# Side-chain replacements in a minibinder against a VOC domain protein

The target was a VOC domain-containing protein from the TACK group.

Target sequence: MRRSKRLTKKNRYRRAYTRDTLISPIIVFVSNFEKCLRFYRMVFNLPVLHKRSDWAELDATGFVLSIHGGYRGTPRRQKPLALHFLTKDIEKSILMIRKYGGTVGRLRNVDFRPDEFVTAREARFRDPDGNEYELRQVVSIG

Starting binder sequence: KLDYFDLQLKFLKENPKLAQDFMKEFYEEFEKIKGPGGREKNYEIQQEFQKELEKEFFKYLRKNR

This is the structural model for those sequences.
């Protein structure tokens, strides 16, 4: 009886996930699914909610980050910033990105909201498939 | 006193309906990525999502810093 209650807590998590069909607007398309899944899991410490052979859903605190494999397109020539990944320790995050097959650009100090007195350290990074996003550590909020 | 990361985490945890509303809103945009150029359109949806999330978070931040 008590063993089933411990499994019930994990089953409740899975049931809430499977009961609600989530269509996540936060989709990352990749060709190397296992390598990219490992990257997002390990670099950002995102728990796996659901995994199949060629796609997975990760818990991004109130949102779902979906990794969709099997895409054969080349890394994009995207210039616009799409997602910002927050970190409390940007130097550690940079090391983890490189360790798991990503690349990181120049680390910059920015006033990304000068009218709100918010300053940050930022770097662009690429996941192992070449998707480019922003890594941000906020250092002051006024 | 909480830093920015902790304030954003608290904001998301205190506002679970916000995440649900964002996913509902962006579900309709998800249908648009099924055609040609879907990967490019997906980046555009991600940009819009990021902008709207920051807009709502900064309203919360002004009241709570």
């Amino acid at each position: 009886m008590r063993r089933s209650k411990r499994l019930t807590k994990k089953n409740r998590y899975r049931r809430a996930y499977t009961r609600d069909t989530l269509i996540s607007p936060i989709i990352v398309f990749v060709s190397n699914f296992e390598k990219c899944l490992r990257f997002y899991r390990m670099v950002f410490n995102l728990p796996v909610l659901h995994k199949r052979s060629d796609w997975a859903e990760l818990d991004a605190t109130g949102f779902v980050l979906s990794i969709h494999g099997g895409y054969r397109g080349t890394p994009r020539r995207q210039k616009p910033l799409a997602l910002h990944f927050l970190t409390k320790d940007i130097e550690k995050s940079i090391l983890m990105i490189r360790k798991y097959g990503g690349t990181v650009g120049r680390l910059r100090n920015v006033d990304f909201r000068p009218d709100e007195f918010v300053t940050a350290r930022e770097a662009r990074f690429r996941d192992p498939d070449g998707n480019e996003y922003e890594l941000r550590q906020v250092v002051s909020i006024g | 006193k909480l830093d920015y990361f902790d304030l954003q985490l608290k904001f998301l945890k205190e506002n679970p309906k916000l995440a649900q509303d964002f996913m509902k809103e962006f579900y309709e945009e998800f249908e648009k990525i099924k055609g040609p150029g879907g990967r490019e359109k997906n980046y555009e949806i991600q940009q819009e999502f990021q902008k709207e999330l920051e807009k709502e978070f900064f309203k919360y931040l002004r009241k709570n810093r």

All structures and outcomes below were computed with a structural model, so they are plausible predictions that no measurement has checked.

## 1. N42R/R62Y

N42R/R62Y was predicted to weaken binding greatly, leaving the starting design as the baseline. Binder N42 had hydrogen-bonded to the backbone of target I27, and binder R62 had formed a salt bridge with target E116. Arginine may be too long for the first role, and tyrosine lacks the charge for the second, but the variant had no reliable pose to inspect.

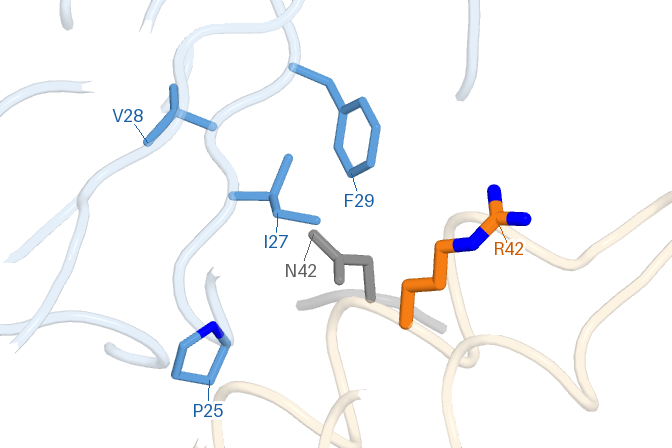
N42R near target I27 and F29, with the old side chain gray, the new one orange and target residues blue. Only one of the repeated predictions is pictured each time, with dashes for its possible hydrogen bonds; only those that persist from model to model count as bonds in the text.

## 2. D3E/F22L/Y27I/R39D

D3E/F22L/Y27I/R39D scored far below the baseline and was dropped. The model could not place it with confidence. Binder F22 and Y27 lost rings that had rested on target F63 and I23, while R39D put a negative charge where arginine had paired with target D129, plausibly turning attraction into repulsion.

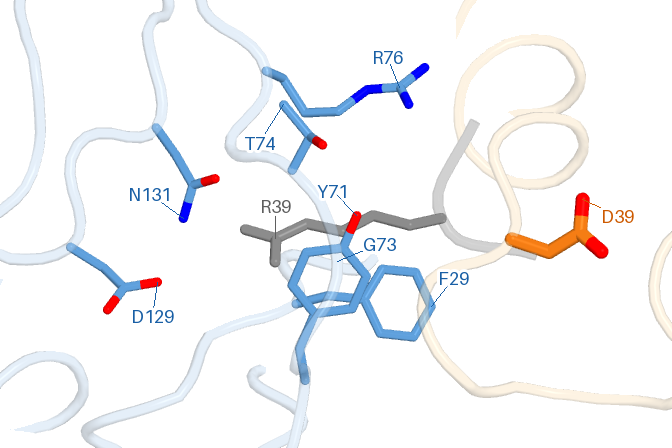
R39D with target F29, D129 and N131.

## 3. R39Y/E40I/I45T/Q46N

With R39Y/E40I/I45T/Q46N, the modelled interaction became much weaker, and the baseline stood. No dependable pose emerged. Binder E40 and I45 had only grazed the target, so suspicion fell on the lost charge of R39 and the shortening of Q46, which had hydrogen-bonded to target Y133 and the I27 backbone.

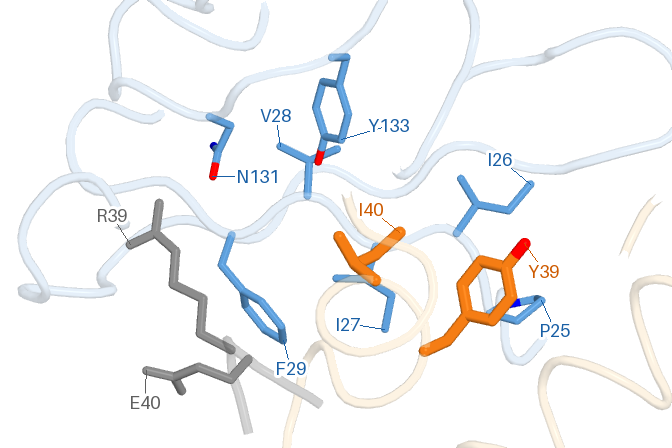
R39Y and E40I laid onto the earlier pose, with target I27, F29, N131 and Y133.

## 4. L2W/F49H

L2W/F49H was predicted to be strongly deleterious and was discarded. In the binder's third helix, F49 had lain against target I26 and F63, a hydrophobic surface that probably suits polar histidine less well. The pose was uncertain, and the bulky tryptophan near the binder's N-terminus may also have contributed.

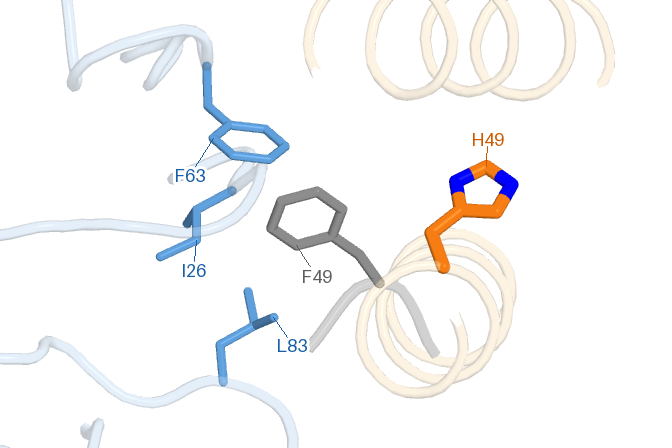
F49H with target I26, F63 and L83.

## 5. F5Y/L53F

F5Y/L53F scored above the baseline and took its place. In a shifted pose, Y5 of the binder's first helix kept the contacts with target L86, T87 and K88 and added hydrogen bonds to the T87 and V138 backbones. Tyrosine can pack like phenylalanine while its hydroxyl satisfies polar groups nearby. Binder F53 offered target F63 an aromatic partner in place of leucine, so either replacement could have helped.

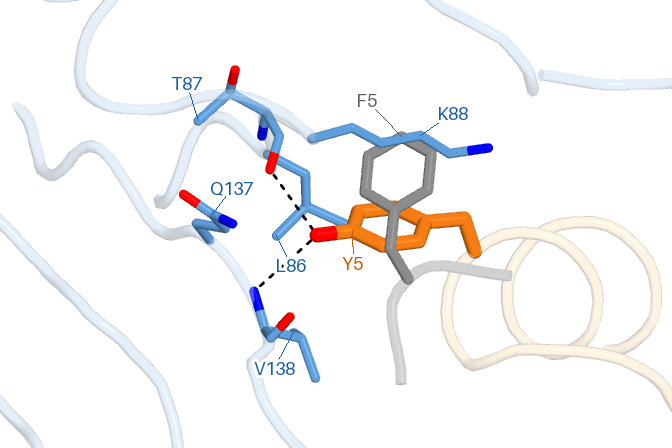
F5Y with target L86, T87, K88 and V138.

## 6. L9V/Q47V

L9V/Q47V was predicted to strengthen binding and became the baseline. As the pose shifted, binder position 9 moved from target T61 to Y17 and L22. Binder position 47 exchanged a hydrogen bond to the target P80 backbone for packing against L81 and L83. Compact nonpolar side chains seemed to suit these leucine-bearing patches, even though binder R39 lost its salt bridge to target D129.

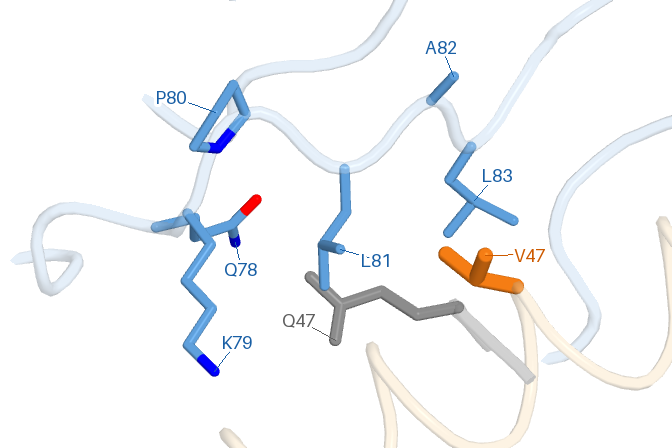
Q47V with target P80, L81, A82 and L83.

## 7. Q8F/R39Y

The modelled interaction was far weaker with Q8F/R39Y, and neither replacement was kept. Binder F8 reached target F63, and binder Y39 lay against target F29 and Y71 as arginine had. However, the pose moved, separating binder V9 from target L22 and binder Y27 from target I26. The new aromatic contact may have come at the expense of the wider fit.

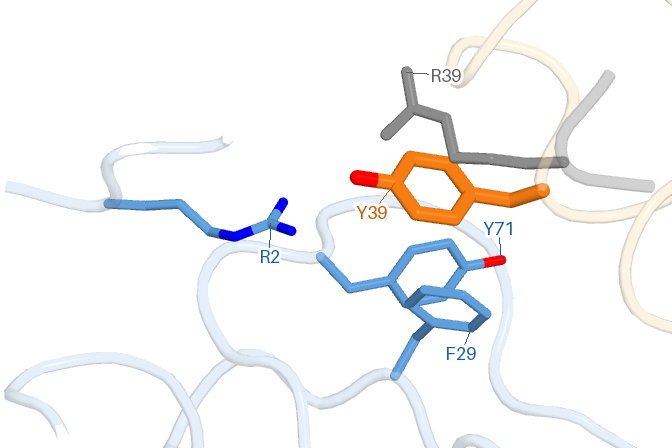
R39Y with target F29 and Y71, the old binder laid onto the new pose.

## 8. L7E/F30V/N42M/F53W

L7E/F30V/N42M/F53W scored below the baseline and was set aside. Binder V30 still touched target I27 but, unlike phenylalanine, did not reach F29. Binder M42 and W53 kept their predecessors' partners, while E7 made no lasting contact. The smaller side chain at 30 was one plausible cause, and the separation of binder Y5 and V9 from target L22 was another.

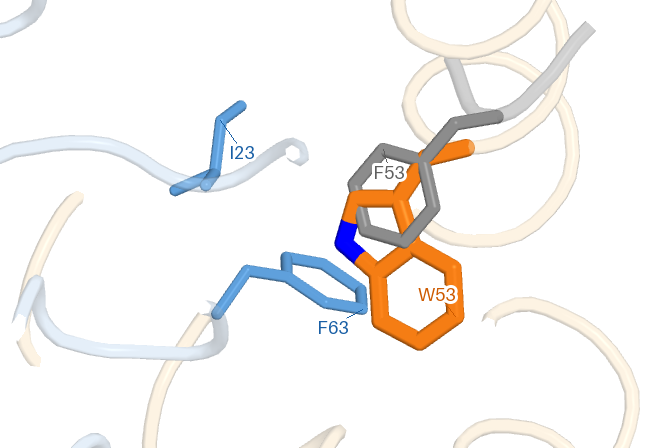
F53W with target I23 and F63.

## 9. Y27A/F58M

Y27A/F58M was predicted to weaken binding sharply, so the baseline remained. Binder Y27 had packed against target I26 and I27 and hydrogen-bonded to S66, whereas alanine held no stable contact. Binder F58 had spanned target F112, R113, E116 and V118, but methionine kept only V118. The pose shifted, and both rings appeared to have supplied coverage that their replacements could not.

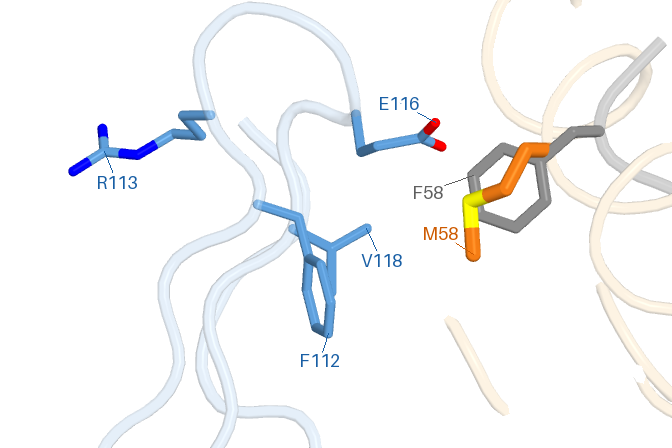
F58M with target F112, R113, E116 and V118.

## 10. F22Y/F26Y

F22Y/F26Y was predicted to be highly deleterious and was not retained. In the binder's second helix, Y22 gained a hydrogen bond to the target P25 backbone, while Y26 kept target I27 but lost I26. The binder also shifted, taking its Y5 and V9 away from target L22. A new hydrogen bond apparently could not make up for disturbed packing.

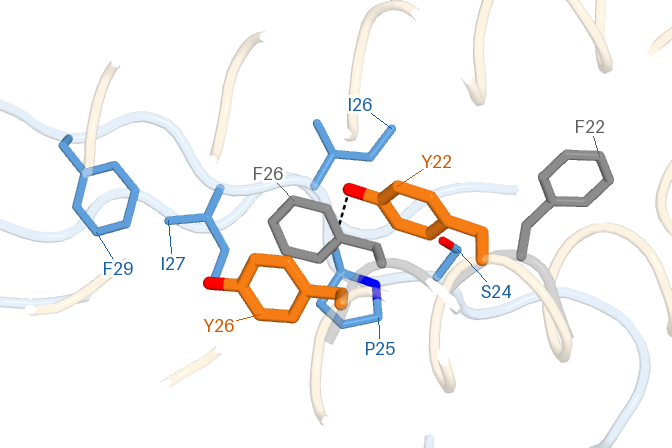
F26Y and F22Y with target S24, P25, I26 and I27, the old binder laid onto the new pose.

## 11. E44H/R65N

E44H/R65N scored well below the baseline, which stayed in place. Binder E44 had only brushed target L81, but the terminal R65 had formed a salt bridge with target E116 and hydrogen bonds to the E116 and I141 backbones. Short, neutral asparagine probably could not reproduce these, although the model gave no trustworthy pose.

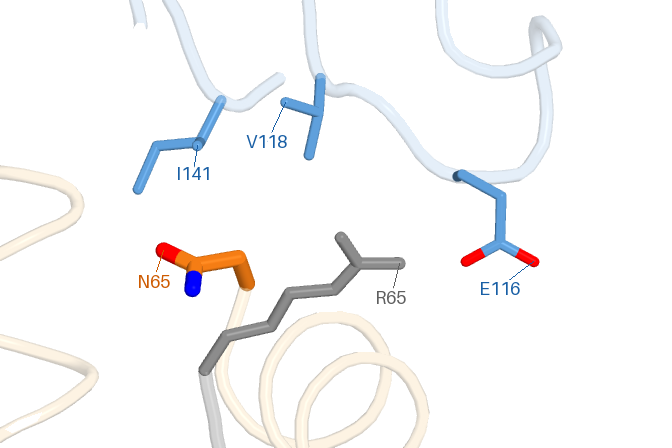
R65N with target E116, V118 and I141.

## 12. Y5I/E54Q

Y5I/E54Q made the modelled interaction much weaker and was rejected. In a shifted pose, binder I5 still met target L86, T87 and K88 but lacked tyrosine's hydrogen bonds to the T87 and V138 backbones. Binder Q54 lost glutamate's salt bridge with target R136 and its packing against F112. Each replacement thus removed a polar link that had probably helped position the binder.

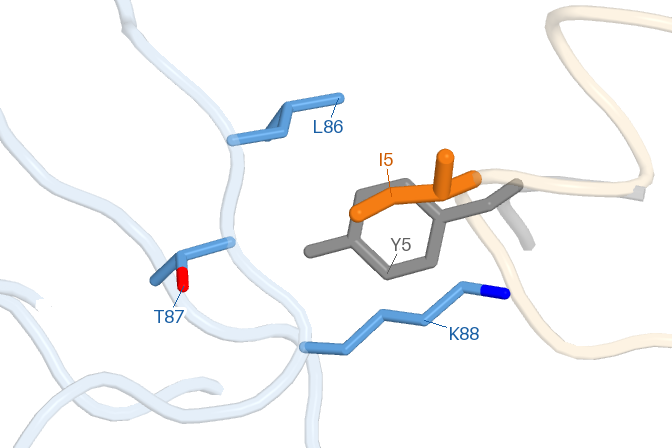
Y5I with target L86, T87 and K88, the old binder laid onto the new pose.

## 13. M23L/N42S/Y43L/K55D

M23L/N42S/Y43L/K55D was predicted to be beneficial and was carried forward as the baseline. Binder K55 had made no stable contact, whereas aspartate formed a salt bridge with target R113. Binder L23 kept target I26, F63 and V64. The smaller S42 and L43 touched less of the target, but neighbouring binder R39 gained hydrogen bonds to the target R72 and G73 backbones. The charge pairing and extra room may both have helped, though no replacement was tested alone.

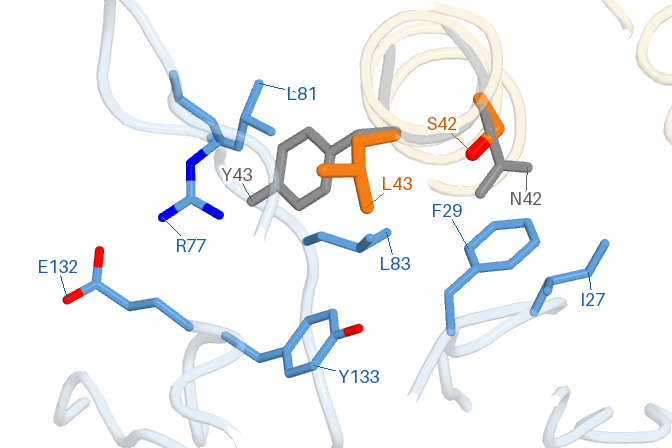
Y43L and N42S with target F29, L81, L83 and Y133.

## 14. D3F/V47T

D3F/V47T scored far below the new baseline and was abandoned. Binder V47 had packed against target L83, and threonine, though similar in shape, would bring a hydroxyl to that nonpolar contact. Binder D3 had hardly touched the target. With no credible pose, the contacts did not explain why the drop was so large.

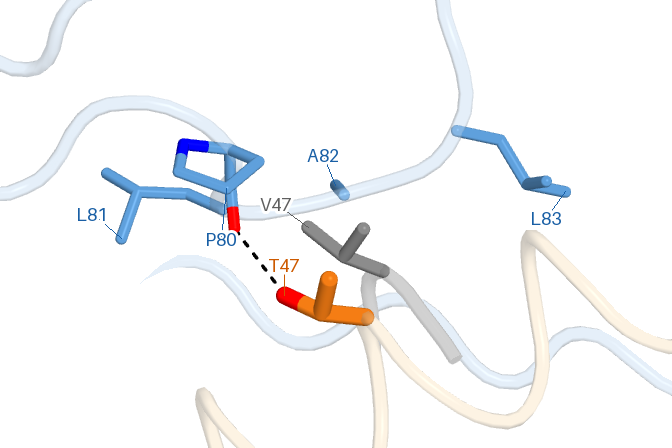
V47T with target L81, A82 and L83.

## 15. Y4L/Y5D/F53M/F58Q

Predicted binding weakened greatly with Y4L/Y5D/F53M/F58Q, and the baseline was unchanged. The variant removed the binder rings that had covered target V138 and I141, L22 and L86, I23 and F63, and F112 and V118, respectively. The model found no convincing pose, consistent with a broad loss of hydrophobic packing.

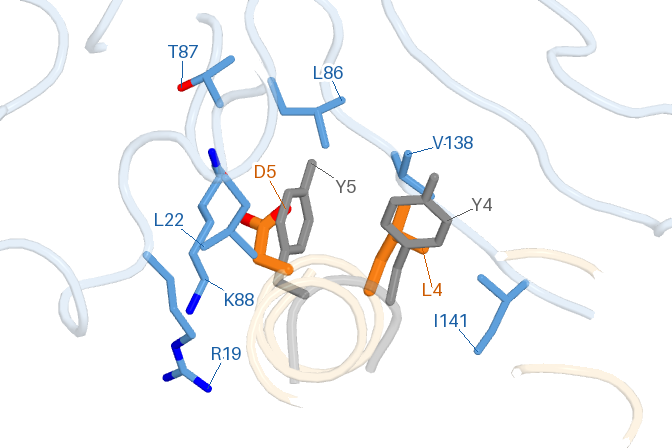
Y5D and Y4L laid onto the earlier pose, with target L22, L86, V138 and I141.

## 16. Y4F/R62H

Y4F/R62H was predicted to be markedly deleterious and was not adopted. Binder F4 kept target V138 and I141 and added L86, but neighbouring binder Y5 lost its hold on V138. Binder H62 made a hydrogen bond to target E116 in place of arginine's salt bridge, and binder R65 lost its bond to the E116 backbone. Small changes thus seemed to loosen both ends of the binder.

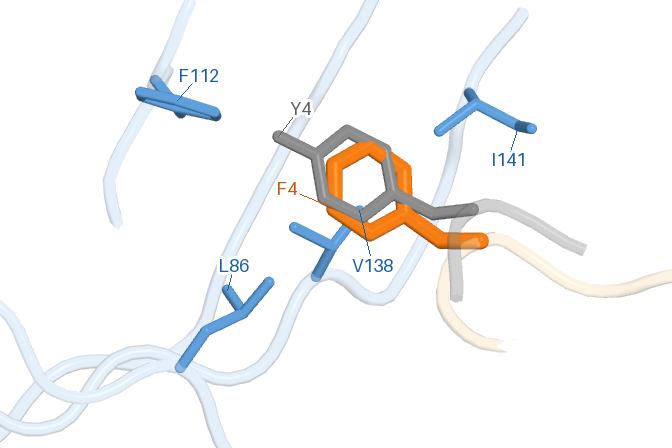
Y4F with target L86, V138 and I141.

## 17. Q8V/Q50N

Q8V/Q50N scored much lower than the baseline and was dropped. Binder Q8 had rested on target I23. Binder Q50 had packed against target I23, L83 and H84 while hydrogen-bonding to the S24 and H84 backbones. Asparagine is a methylene shorter and might not bridge that gap, though the pose was too uncertain to tell.

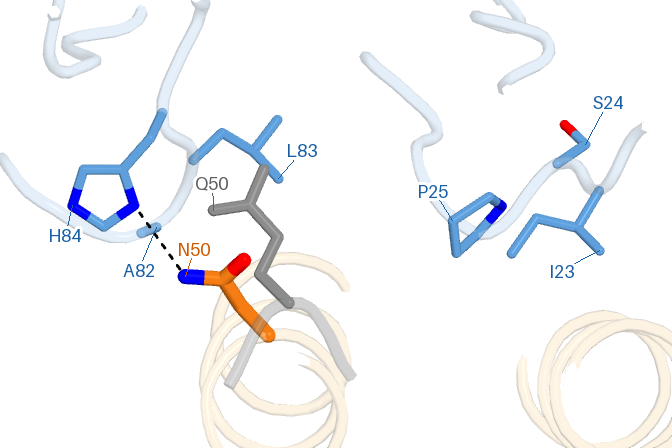
Q50N with target I23, S24, L83 and H84.

## 18. Q8V/F30M

With Q8V/F30M the modelled interaction became weaker, and the baseline held. Binder V8 kept target I23, but binder M30 only grazed target I27, where phenylalanine had covered both I27 and F29. Binder Y5 also lost target V138. Because Q8V was compatible with a defined pose here, Q50N seemed the likelier cause of the larger loss in the preceding variant.

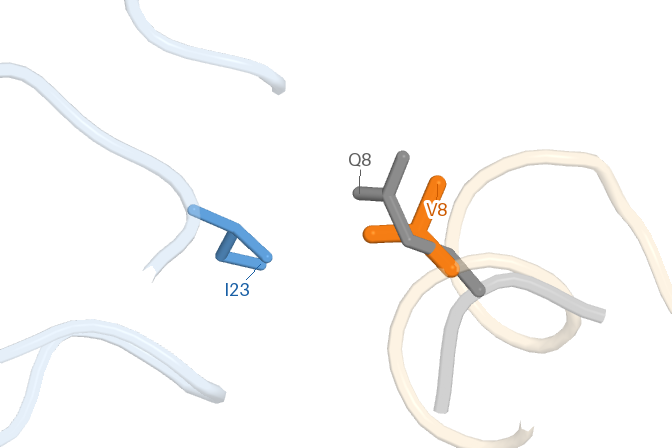
Q8V with target I23, the old binder laid onto the new pose.

## 19. F30K/R39F

F30K/R39F was predicted to weaken binding severely and was discarded. Lysine put a charge at the binder position facing hydrophobic target I27 and F29. Phenylalanine at binder position 39 could not supply arginine's hydrogen bonds to the target R72 and G73 backbones. Either mismatch might explain why no reliable pose was found.

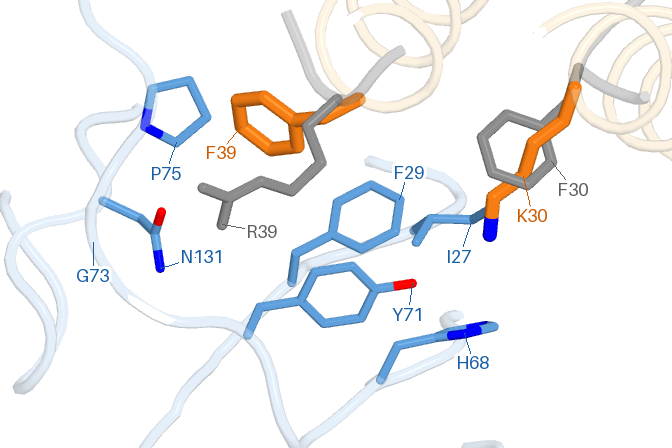
R39F and F30K laid onto the earlier pose, with target I27, F29, Y71 and G73.

## The final design and what the predictions favor

The best design came from variant 13 and carried F5Y/L9V/M23L/N42S/Y43L/Q47V/L53F/K55D. It scored far above the starting design, with a confidently predicted interface.

Final binder sequence: KLDYYDLQVKFLKENPKLAQDFLKEFYEEFEKIKGPGGREKSLEIQVEFQKEFEDEFFKYLRKNR

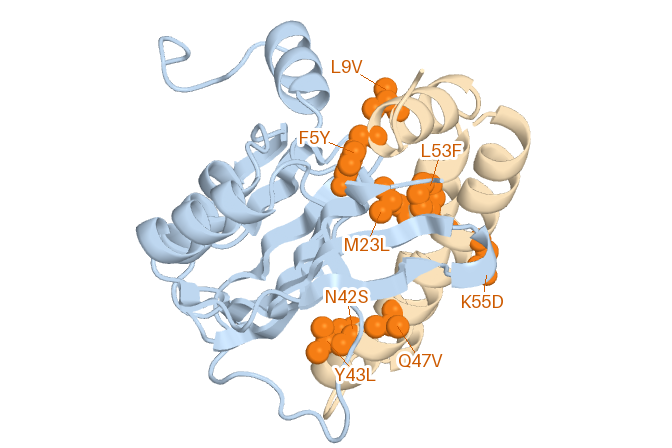
The final complex, with the target pale blue, the binder pale orange and side chains that differ from the start as orange spheres.

Every variant combined replacements, so preferences at single positions remain inferences. The predictions favor aromatic binder side chains on the target's hydrophobic patches: Y4 on V138 and I141, F26 and Y27 on I26 and I27, F30 on I27 and F29, F53 on I23 and F63, and F58 on F112 and V118. At binder position 5 they favor tyrosine, which both packs and bonds to the target T87 and V138 backbones. Aliphatic side chains suit binder positions 9, 23, 43 and 47, facing target L22, F63, L81 and L83, respectively.

Among polar contacts, the predictions favor binder Q46 and Q50 and the long R39 for reaching the target backbone. They also favor complementary charges: binder E54 and D55 opposite target R136 and R113, and binder R62 and R65 opposite target E116. The changes to avoid are shortening those glutamines, neutralizing those charges, removing the interface rings, and bringing polar groups onto hydrophobic patches without a bonding partner.